Designing an antibody against a Bacillota Nudix hydrolase domain protein

The target is a Nudix hydrolase domain-containing protein from Bacillota: MKRDFAVAVKAIIVNKDKVLLLHRSKKEMESSYINRREPWDLPGGGLRFFENCPNGLLREIEEETGIIAKIIEPFNVYDVIKSNIHLTIITYICECDTYNVYLSSEHDAFYWLTLDEVRNSNIPKWLKREFEAALKKLK

The starting antibody Fv, with heavy (HC) and light (LC) chains each numbered sequentially: VH: QVQLQESGAEVMKPGASVKISCKATGYDLEYYRMEWMKQRPGGGLEYIGEIQPYFGIIYYNEKFKGKATFTADTSSNTAYMQLSSLTSEDSAVYYCARLNGSQDYWGQGTTLTVSS VL: DIELTQSPATLSVTPGDSVSLSCRASQSVGRYLHWYQQKSHEPPRLLIKYASIRASGIPSRFSGSGSGTDFTLSINSVETEDFGMYFCGQNSQRVITFGGGTKLEIK

The two are predicted to dock like this:
């Protein structure tokens, strides 16, 4: 039996009063280890073996969104454990100066959401809490 | 194979209301913003507004507040725009569109003629 | 609202000519400027998205350039199928706006 260990880094990107939310492409959802049915995503991805978390995060943000972000702080750590993979996910609060997003093939839509829009949505509760905390942290 | 199919042409009398449908195939409309546009004969495009069903976000361009009403039925994968209190100024072609992301998808257009 | 001013209003050219169409925004739209072609009785056809990225299936003779407020659509060696209306549109803000159009017609 082959069991893998991996680390992914994800960004809660804030610009002024909004946070960035991505929609996963059909192809990306079908290949997912975490949740093949969850359409919502944060910028980020798996670390390469010789890559530290900050550099991996900034690389993934730029590759997936075209954004050059500033890391503010790590925020949360959680795990997804499946029969053949243990994925540890580290989230970061990040900031940027632009609303311009240029998506890679992994995502097919994006949204800049205000706090009220987050609160009124049906996105997962854990994601609501992460967005609310990031927006309050950065005013 | 994303496609947006609008309802057929309408001829209406002043003061009536009309409801234009936009059926999406090839994707779940619930998760995407949908825009609505107006184009008068020989004229340019005007943005009426947009709906995002998942987030419950509905925005109307100020010019169209009270004129247009957006709804969506996620079970039938269909978006709707209702135009009320029709006048001759409402005679135009109306488009639904999905413009969020790397590609654009446009409906074929619904021609509305308002005449007495 | 962001105004988009297109010029010229009409371009009369012979097939084989190369042309440039201009779109100017009243304030910066970054790269959120898109170019469309529209034939009679058809919906707009996306040519260029995000100022410079050709849409799927669009011939390489179409190219876009610019950022901020000044944008150009270039057509290298116009073909007979290219005659029609051309619009720029922007969605950098909530209210989407379009230019008045440039008519490309045969000389």
């Amino acid at each position: 039996m082959k069991r893998d260990f991996a680390v992914a880094v994800k960004a809660i990107i804030v610009n002024k009063d909004k946070v960035l939310l991505l929609h996963r492409s059909k192809k990306e959802m079908e290949s997912s280890y975490i949740n093949r049915r969850e359409p919502w995503d944060l910028p980020g991805g798996g670390l390469r073996f010789f890559e530290n978390c900050p550099n991996g995060l900034l690389r993934e943000i730029e590759e997936e969104t075209g954004i050059i972000a500033k890391i503010i702080e790590p925020f949360n750590v959680y795990d997804v454990i499946k029969s053949n993979i243990h994925l540890t996910i580290i989230t970061y609060i990040c900031e940027c100066d632009t609303y311009n997003v240029y998506l890679s093939s992994e995502h097919d839509a994006f949204y800049w959401l205000t706090l009220d829009e987050v609160r009124n949505s049906n996105i997962p509760k854990w994601l609501k809490r992460e967005f609310e905390a990031a927006l309050k942290k950065l005013k | 194979q994303v496609q947006l199919q609008e309802s057929g042409a309408e001829v209406m009398k002043p003061g009536a209301s009309v409801k234009i449908s936009c059926k999406a195939t090839g994707y779940d409309l619930e998760y995407y913003r949908m825009e609505w546009m107006k184009q008068r004969p020989g004229g340019g495009l005007e943005y009426i507004g947009e709906i995002q069903p998942y987030f419950g976000i509905i925005y109307y361009n100020e010019k169209f507040k009270g004129k247009a009403t957006f709804t969506a039925d996620t079970s039938s994968n269909t978006a709707y725009m209702q135009l009320s209190s029709l006048t001759s100024e409402d005679s135009a072609v109306y488009y639904c569109a999905r413009l969020n992301g790397s590609q654009d998808y446009w409906g074929q257009g619904t021609t509305l003629t308002v005449s007495s | 609202d962001i105004e988009l001013t297109q010029s010229p209003a009409t371009l009369s050219v012979t097939p084989g000519d190369s042309v440039s169409l201009s779109c100017r925004a009243s304030q910066s739209v970054g790269r959120y400027l898109h170019w469309y072609q529209q034939k009679s009785h058809e919906p707009p056809r996306l040519l260029i998205k995000y100022a410079s990225i050709r849409a799927s299936g669009i011939p390489s003779r179409f190219s876009g350039s610019g950022s901020g407020t000044d944008f150009t659509l270039s057509i290298n060696s116009v073909e007979t199928e290219d005659f029609g209306m051309y619009f720029c549109g922007q969605n950098s803000q909530r209210v989407i706006t379009f230019g008045g159009g440039t008519k490309l017609e045969i000389k």

All structures and binding effects here are computed predictions, not measurements.

The variant with glycine in place of LC Arg31 and glutamate in place of LC Tyr32, both in CDR-L1, should bind less avidly than the reference, meaning the best design so far, here the starting one. Neither settles into a reliable pose, so contacts cannot explain the difference.

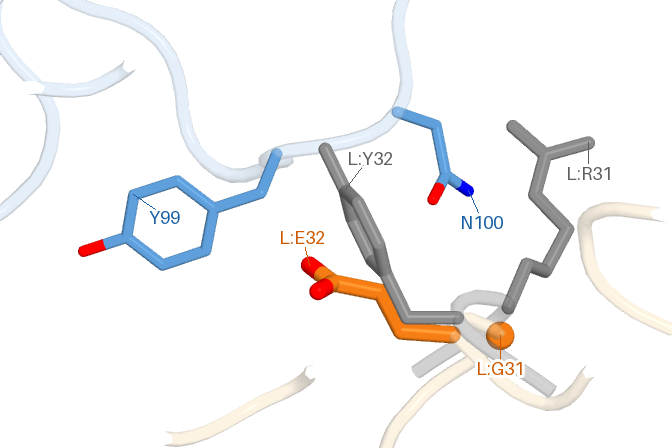
LC Arg31 to glycine and LC Tyr32 to glutamate near target Tyr99 and Asn100, with the old binder overlaid on the new pose, old side chains gray, new ones orange and target residues blue. Here and below, any dashes link polar atoms that lie close in one sampled model; the description keeps to bonds found in a majority of the models.

Given asparagine in place of HC Tyr31 in CDR-H1, leucine in place of LC Arg31 and arginine in place of LC Tyr32, predicted binding drops. Two aromatic rings are gone, but the placement is too uncertain to say whether that matters.

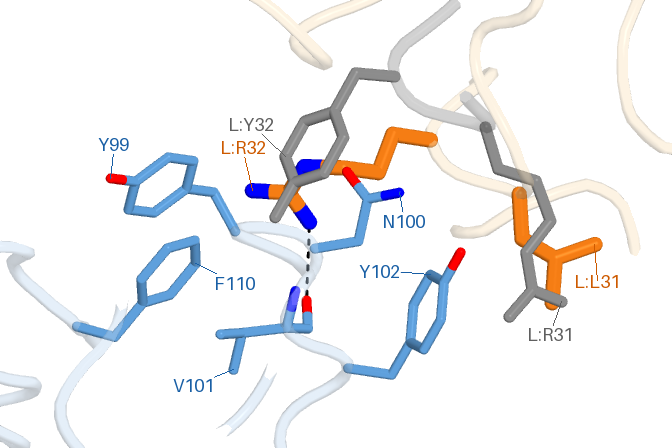
LC Arg31 to leucine and LC Tyr32 to arginine, with target residues Tyr99 to Tyr102 and Phe110.

Consider serine in place of HC Arg33, tyrosine in place of HC Phe55 and glutamine in place of HC Asn100, one change in each heavy-chain CDR. Modelled affinity is lowered. Again no dependable pose emerges, and the three effects cannot be separated.

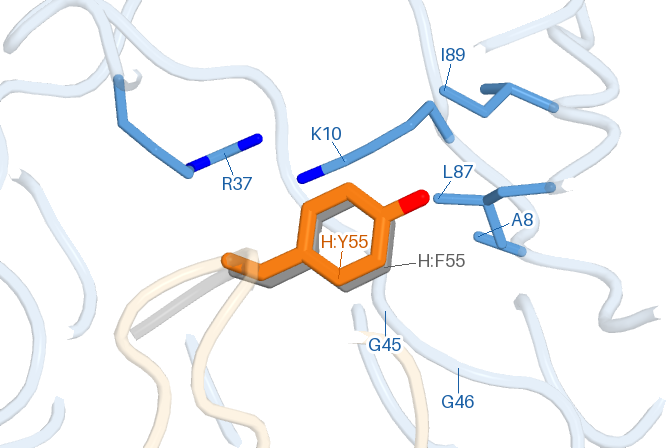
HC Phe55 to tyrosine near target Lys10, Arg37, Leu87 and Ile89, with the old binder overlaid on the new pose.

With serine in place of HC Tyr54 and histidine in place of HC Phe55, the complex is expected to hold less tightly than the reference. CDR-H2 becomes smaller and more polar at these positions, though the binding geometry remains unresolved.

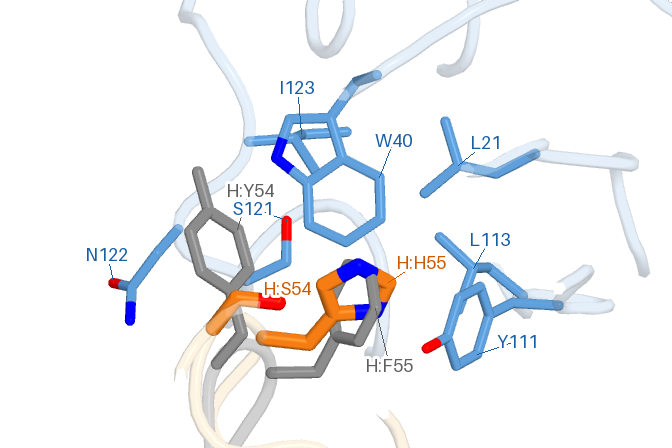
HC Tyr54 to serine and HC Phe55 to histidine, with target Trp40, Tyr111, Leu113 and Ile123.

After leucine in place of HC Tyr32, valine in place of HC Tyr54 and arginine in place of HC Phe55, predicted binding is reduced. This removes three heavy-chain aromatics without yielding a trustworthy interface, and the starting design remains the reference.

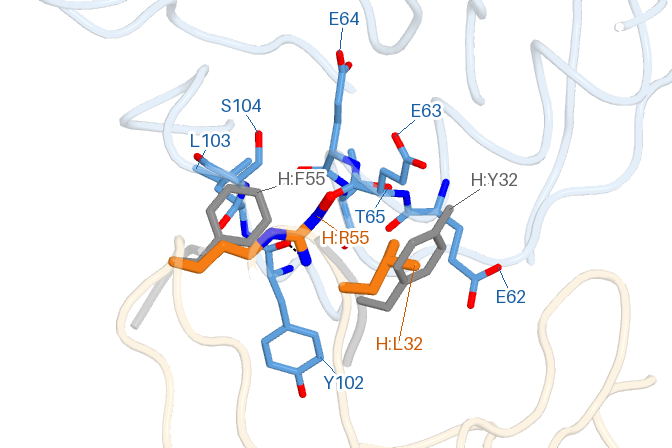
HC Tyr32 to leucine and HC Phe55 to arginine near target Glu62 to Thr65 and Tyr102 to Ser104, with the old binder overlaid on the new pose.

The variant with only glutamine in place of HC Asn100 should bind far more avidly than the reference. A well-defined pose appears, in which this CDR-H3 glutamine lies against target Ala109 and Phe110 and hydrogen bonds to the Phe110 backbone. Glutamine is one methylene longer than asparagine, which plausibly lets its amide reach that strand. Its earlier benefit may have been masked by the two changes accompanying it. This variant becomes the reference.

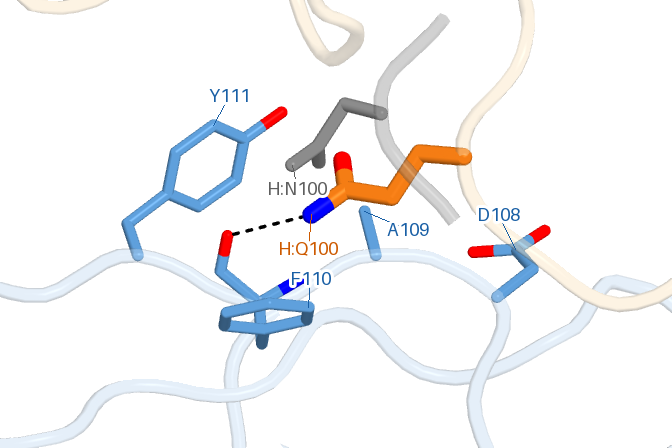
HC Asn100 to glutamine, with target Asp108, Ala109, Phe110 and Tyr111.

Given tyrosine in place of HC Phe55 and aspartate in place of LC Tyr32, computed binding falls sharply. The defined pose disappears. In the reference, HC Phe55 nestles among target Leu21, Trp40, Tyr111, Leu113, Ser121 and Ile123, a largely hydrophobic pocket where an added hydroxyl may fit poorly. LC Tyr32 covers the target loop from Asn100 to Tyr102 and hydrogen bonds to the Val101 backbone, a span aspartate could hardly match. Either change could be responsible.

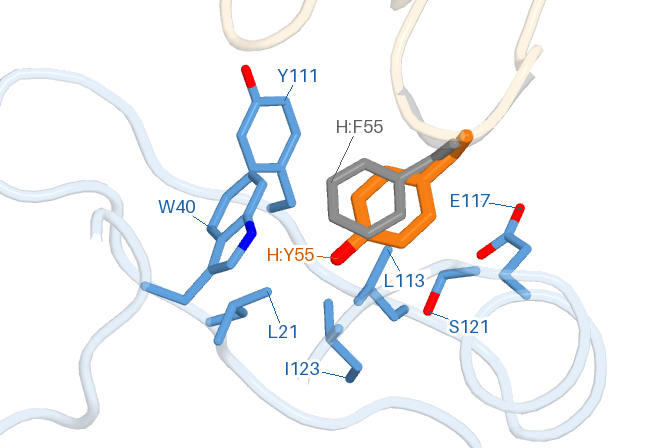
HC Phe55 to tyrosine, overlaid on the earlier pose, with target Leu21, Trp40, Tyr111, Leu113 and Ile123.

Take tryptophan in place of LC Arg31. Predicted affinity is greatly lowered. The arginine rests against target Tyr102 and hydrogen bonds to it through its own backbone, while tryptophan keeps only the packing. LC Ile53 gains contact with Tyr102, but LC Tyr32 loses it, and the HC Arg33 backbone loses its hydrogen bond to target Tyr111. The rigid indole may be shifting the whole antibody.

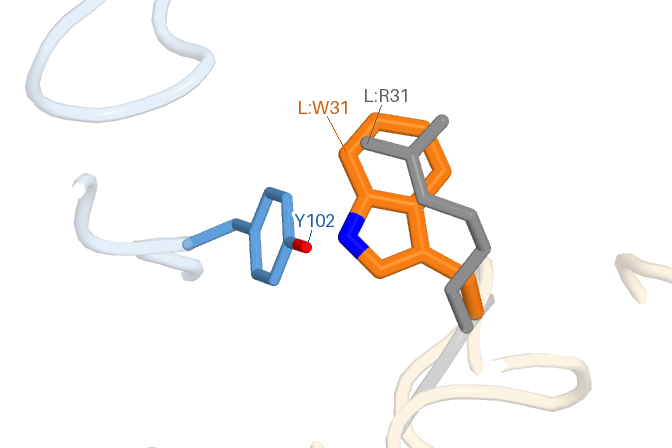
LC Arg31 to tryptophan, with target Tyr102.

With proline in place of LC Gly30, aspartate in place of LC Arg31 and histidine in place of LC Tyr50, the modelled complex holds much less tightly. The aspartate touches and hydrogen bonds to target Tyr102, and the histidine in CDR-L2 still packs against it. Proline gives up glycine's glancing contact there, and LC Tyr32 comes away from target Val101. These modest differences do not readily explain so large a loss.

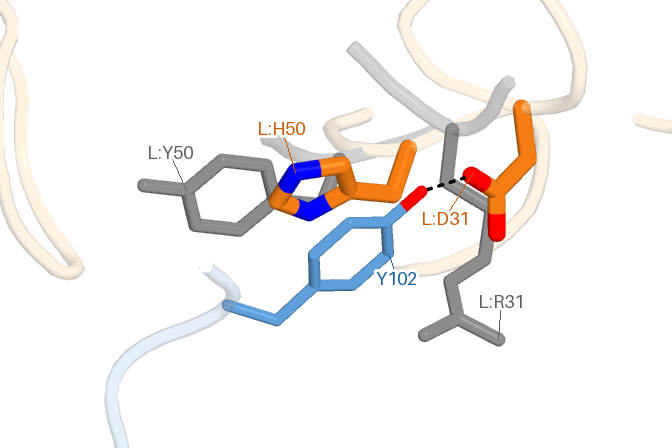
LC Arg31 to aspartate and LC Tyr50 to histidine, with target Tyr102.

After aspartate in place of HC Tyr31 and phenylalanine in place of HC Tyr54, predicted binding improves. The aspartate gives up packing on target Pro39 and Trp40 but gains a hydrogen bond to His23, a good partner for a carboxylate, and keeps the backbone bond to Tyr111. The phenylalanine loses tyrosine's hydrogen bonds to target Trp40 and the backbone of Asn122 and Ile123, yet packs against all three, suggesting that the ring matters more than the hydroxyl. LC Tyr32 loses its packing on target Val101. Neither change can be credited alone, and both enter the reference.

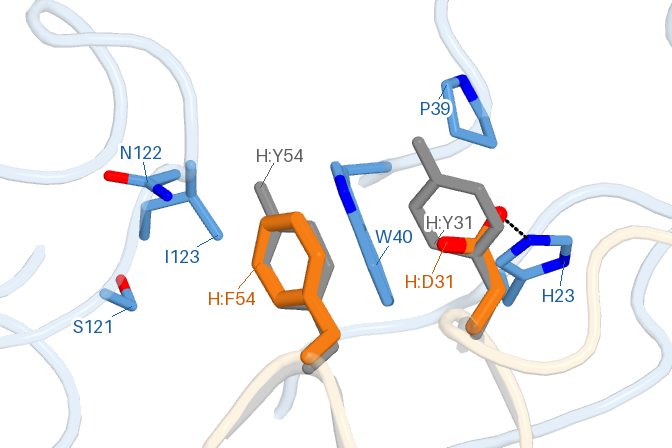
HC Tyr31 to aspartate and HC Tyr54 to phenylalanine, with target His23, Pro39, Trp40, Asn122 and Ile123.

The variant with glycine in place of HC Gln100 and phenylalanine in place of LC Tyr32 should bind about as avidly as the reference. Glycine abandons target Ala109 and Phe110 and merely grazes Leu103. Phenylalanine trades the hydrogen bond to the target Val101 backbone for packing on that residue, and the LC Arg31 backbone bond to target Tyr102 goes too. Better packing may offset the losses, or the glutamine may matter less in this background. The reference stays.

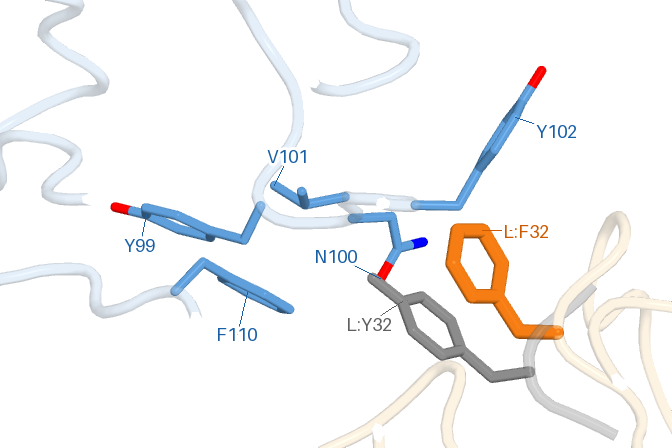
LC Tyr32 to phenylalanine, with target residues Tyr99 to Tyr102 and Phe110.

Given tyrosine in place of HC Phe54 and serine in place of HC Gly101, expected binding drops. The tyrosine restores hydrogen bonds to the backbone of target Asn122 and Ile123, and the serine packs on target Leu103, where glycine only brushed Asp108. However, HC Gln100 loses its hold on target Ala109 and Phe110, and LC Arg31 its backbone bond to target Tyr102. Serine may distort CDR-H3, though the pair leaves the cause open.

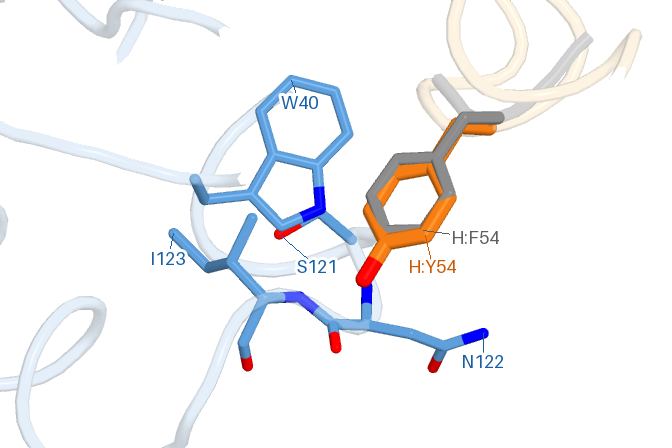
HC Phe54 to tyrosine, with target Trp40, Ser121, Asn122 and Ile123.

Consider arginine in place of HC Ile57, glutamine in place of HC Ser102 and phenylalanine in place of LC Tyr32. Computed affinity is raised. Where isoleucine simply leaned on target Glu117 in a helix, the CDR-H2 arginine forms a salt bridge with it and hydrogen bonds to the target Trp112 backbone. The serine had no lasting contact, whereas the longer glutamine reaches the backbone of target Leu103 and packs on Ser104. Phenylalanine again swaps a hydrogen bond for packing at target Val101. All three are carried forward, with their individual shares unknown.

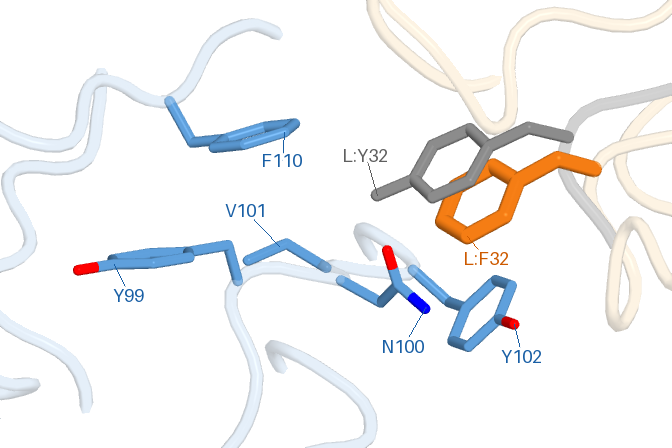
LC Tyr32 to phenylalanine, beside target Asn100, Val101, Tyr102 and Phe110.

With tyrosine in place of HC Arg57, the complex is predicted to hold far less tightly. The tyrosine finds no stable partner, so the links to target Glu117 and Trp112 vanish. HC Arg33 also exchanges its backbone hydrogen bond to target Tyr111 for packing. This single change suggests that a long, positively charged side chain suits the spot beside the glutamate.

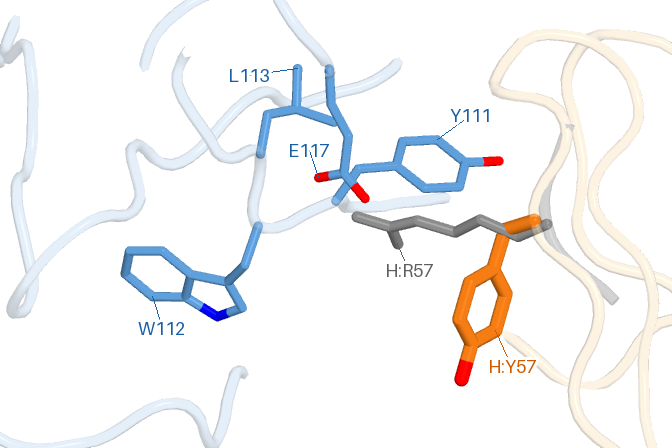
HC Arg57 to tyrosine, with target Tyr111, Trp112, Leu113 and Glu117.

After tryptophan in place of LC Tyr50, modelled binding is essentially unchanged. The larger ring still packs on target Tyr102 and now reaches Leu103. There seems to be room for it but little reward, and the reference keeps its tyrosine.

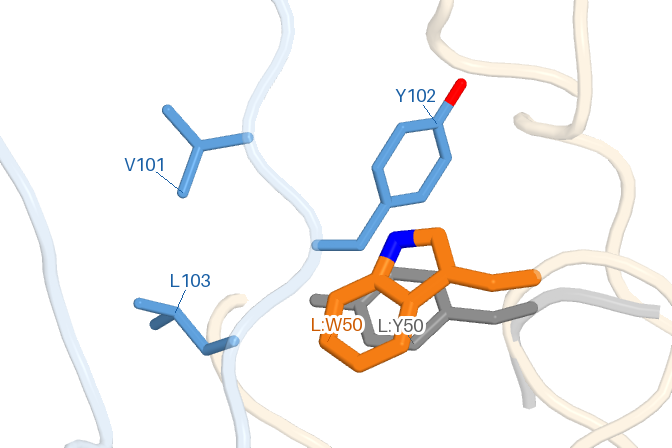
LC Tyr50 to tryptophan, with target Val101, Tyr102 and Leu103.

The variant with phenylalanine in place of HC Gly26, glycine in place of HC Asp31 and tryptophan in place of HC Phe55 should bind far less avidly than the reference. No reliable pose survives. In the reference, HC Gly26 skims target Lys26, HC Asp31 hydrogen bonds to target His23, and HC Phe55 occupies the hydrophobic pocket. Crowding by either new ring, or loss of the carboxylate, could explain the result.

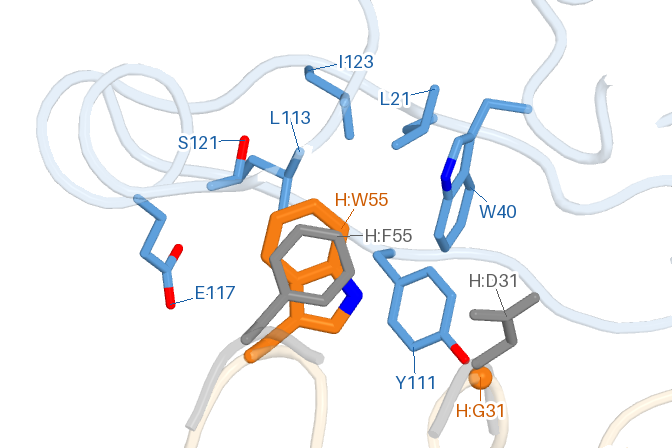
HC Asp31 to glycine and HC Phe55 to tryptophan, with target Leu21, Trp40, Tyr111, Leu113 and Ile123.

The best design overall therefore carries HC Asp31, Phe54, Arg57, Gln100 and Gln102, together with LC Phe32. It has a well-defined modelled interface and is predicted to bind far better than the start.

Its sequence is: VH: QVQLQESGAEVMKPGASVKISCKATGYDLEDYRMEWMKQRPGGGLEYIGEIQPFFGRIYYNEKFKGKATFTADTSSNTAYMQLSSLTSEDSAVYYCARLQGQQDYWGQGTTLTVSS VL: DIELTQSPATLSVTPGDSVSLSCRASQSVGRFLHWYQQKSHEPPRLLIKYASIRASGIPSRFSGSGSGTDFTLSINSVETEDFGMYFCGQNSQRVITFGGGTKLEIK

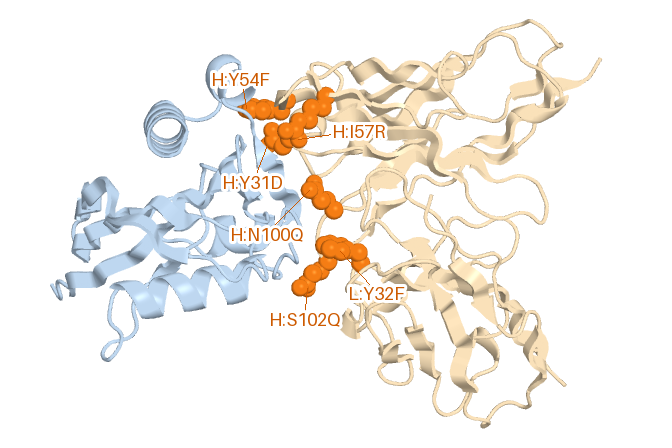
The whole final complex, with the target pale blue, the binder pale orange and side chains that differ from the start as orange spheres.

For this target, the predictions favor phenylalanines at HC 54 and 55 against the hydrophobic surface around target Trp40 and Ile123, ringed by polar partners. HC Arg57 meets target Glu117, HC Asp31 meets target His23, and the unchanged HC Tyr32 and Arg98 engage target Asp108. HC Gln52 and the backbone of HC 31 and 33 hydrogen bond to target Tyr111. Glutamines at HC 100 and 102 reach the target backbone at Phe110 and Leu103, although glycine at HC 100 is tolerated alongside LC Phe32. The target loop around Tyr102 favors arginine at LC 31 and aromatic rings at LC 32 and 50.

The clearest things to avoid are tryptophan at LC 31, tyrosine at HC 57 and the shorter asparagine at HC 100. Every replacement of HC Phe55 also comes with weaker predicted binding, though always in company with other changes, so the predictions favor leaving that ring alone.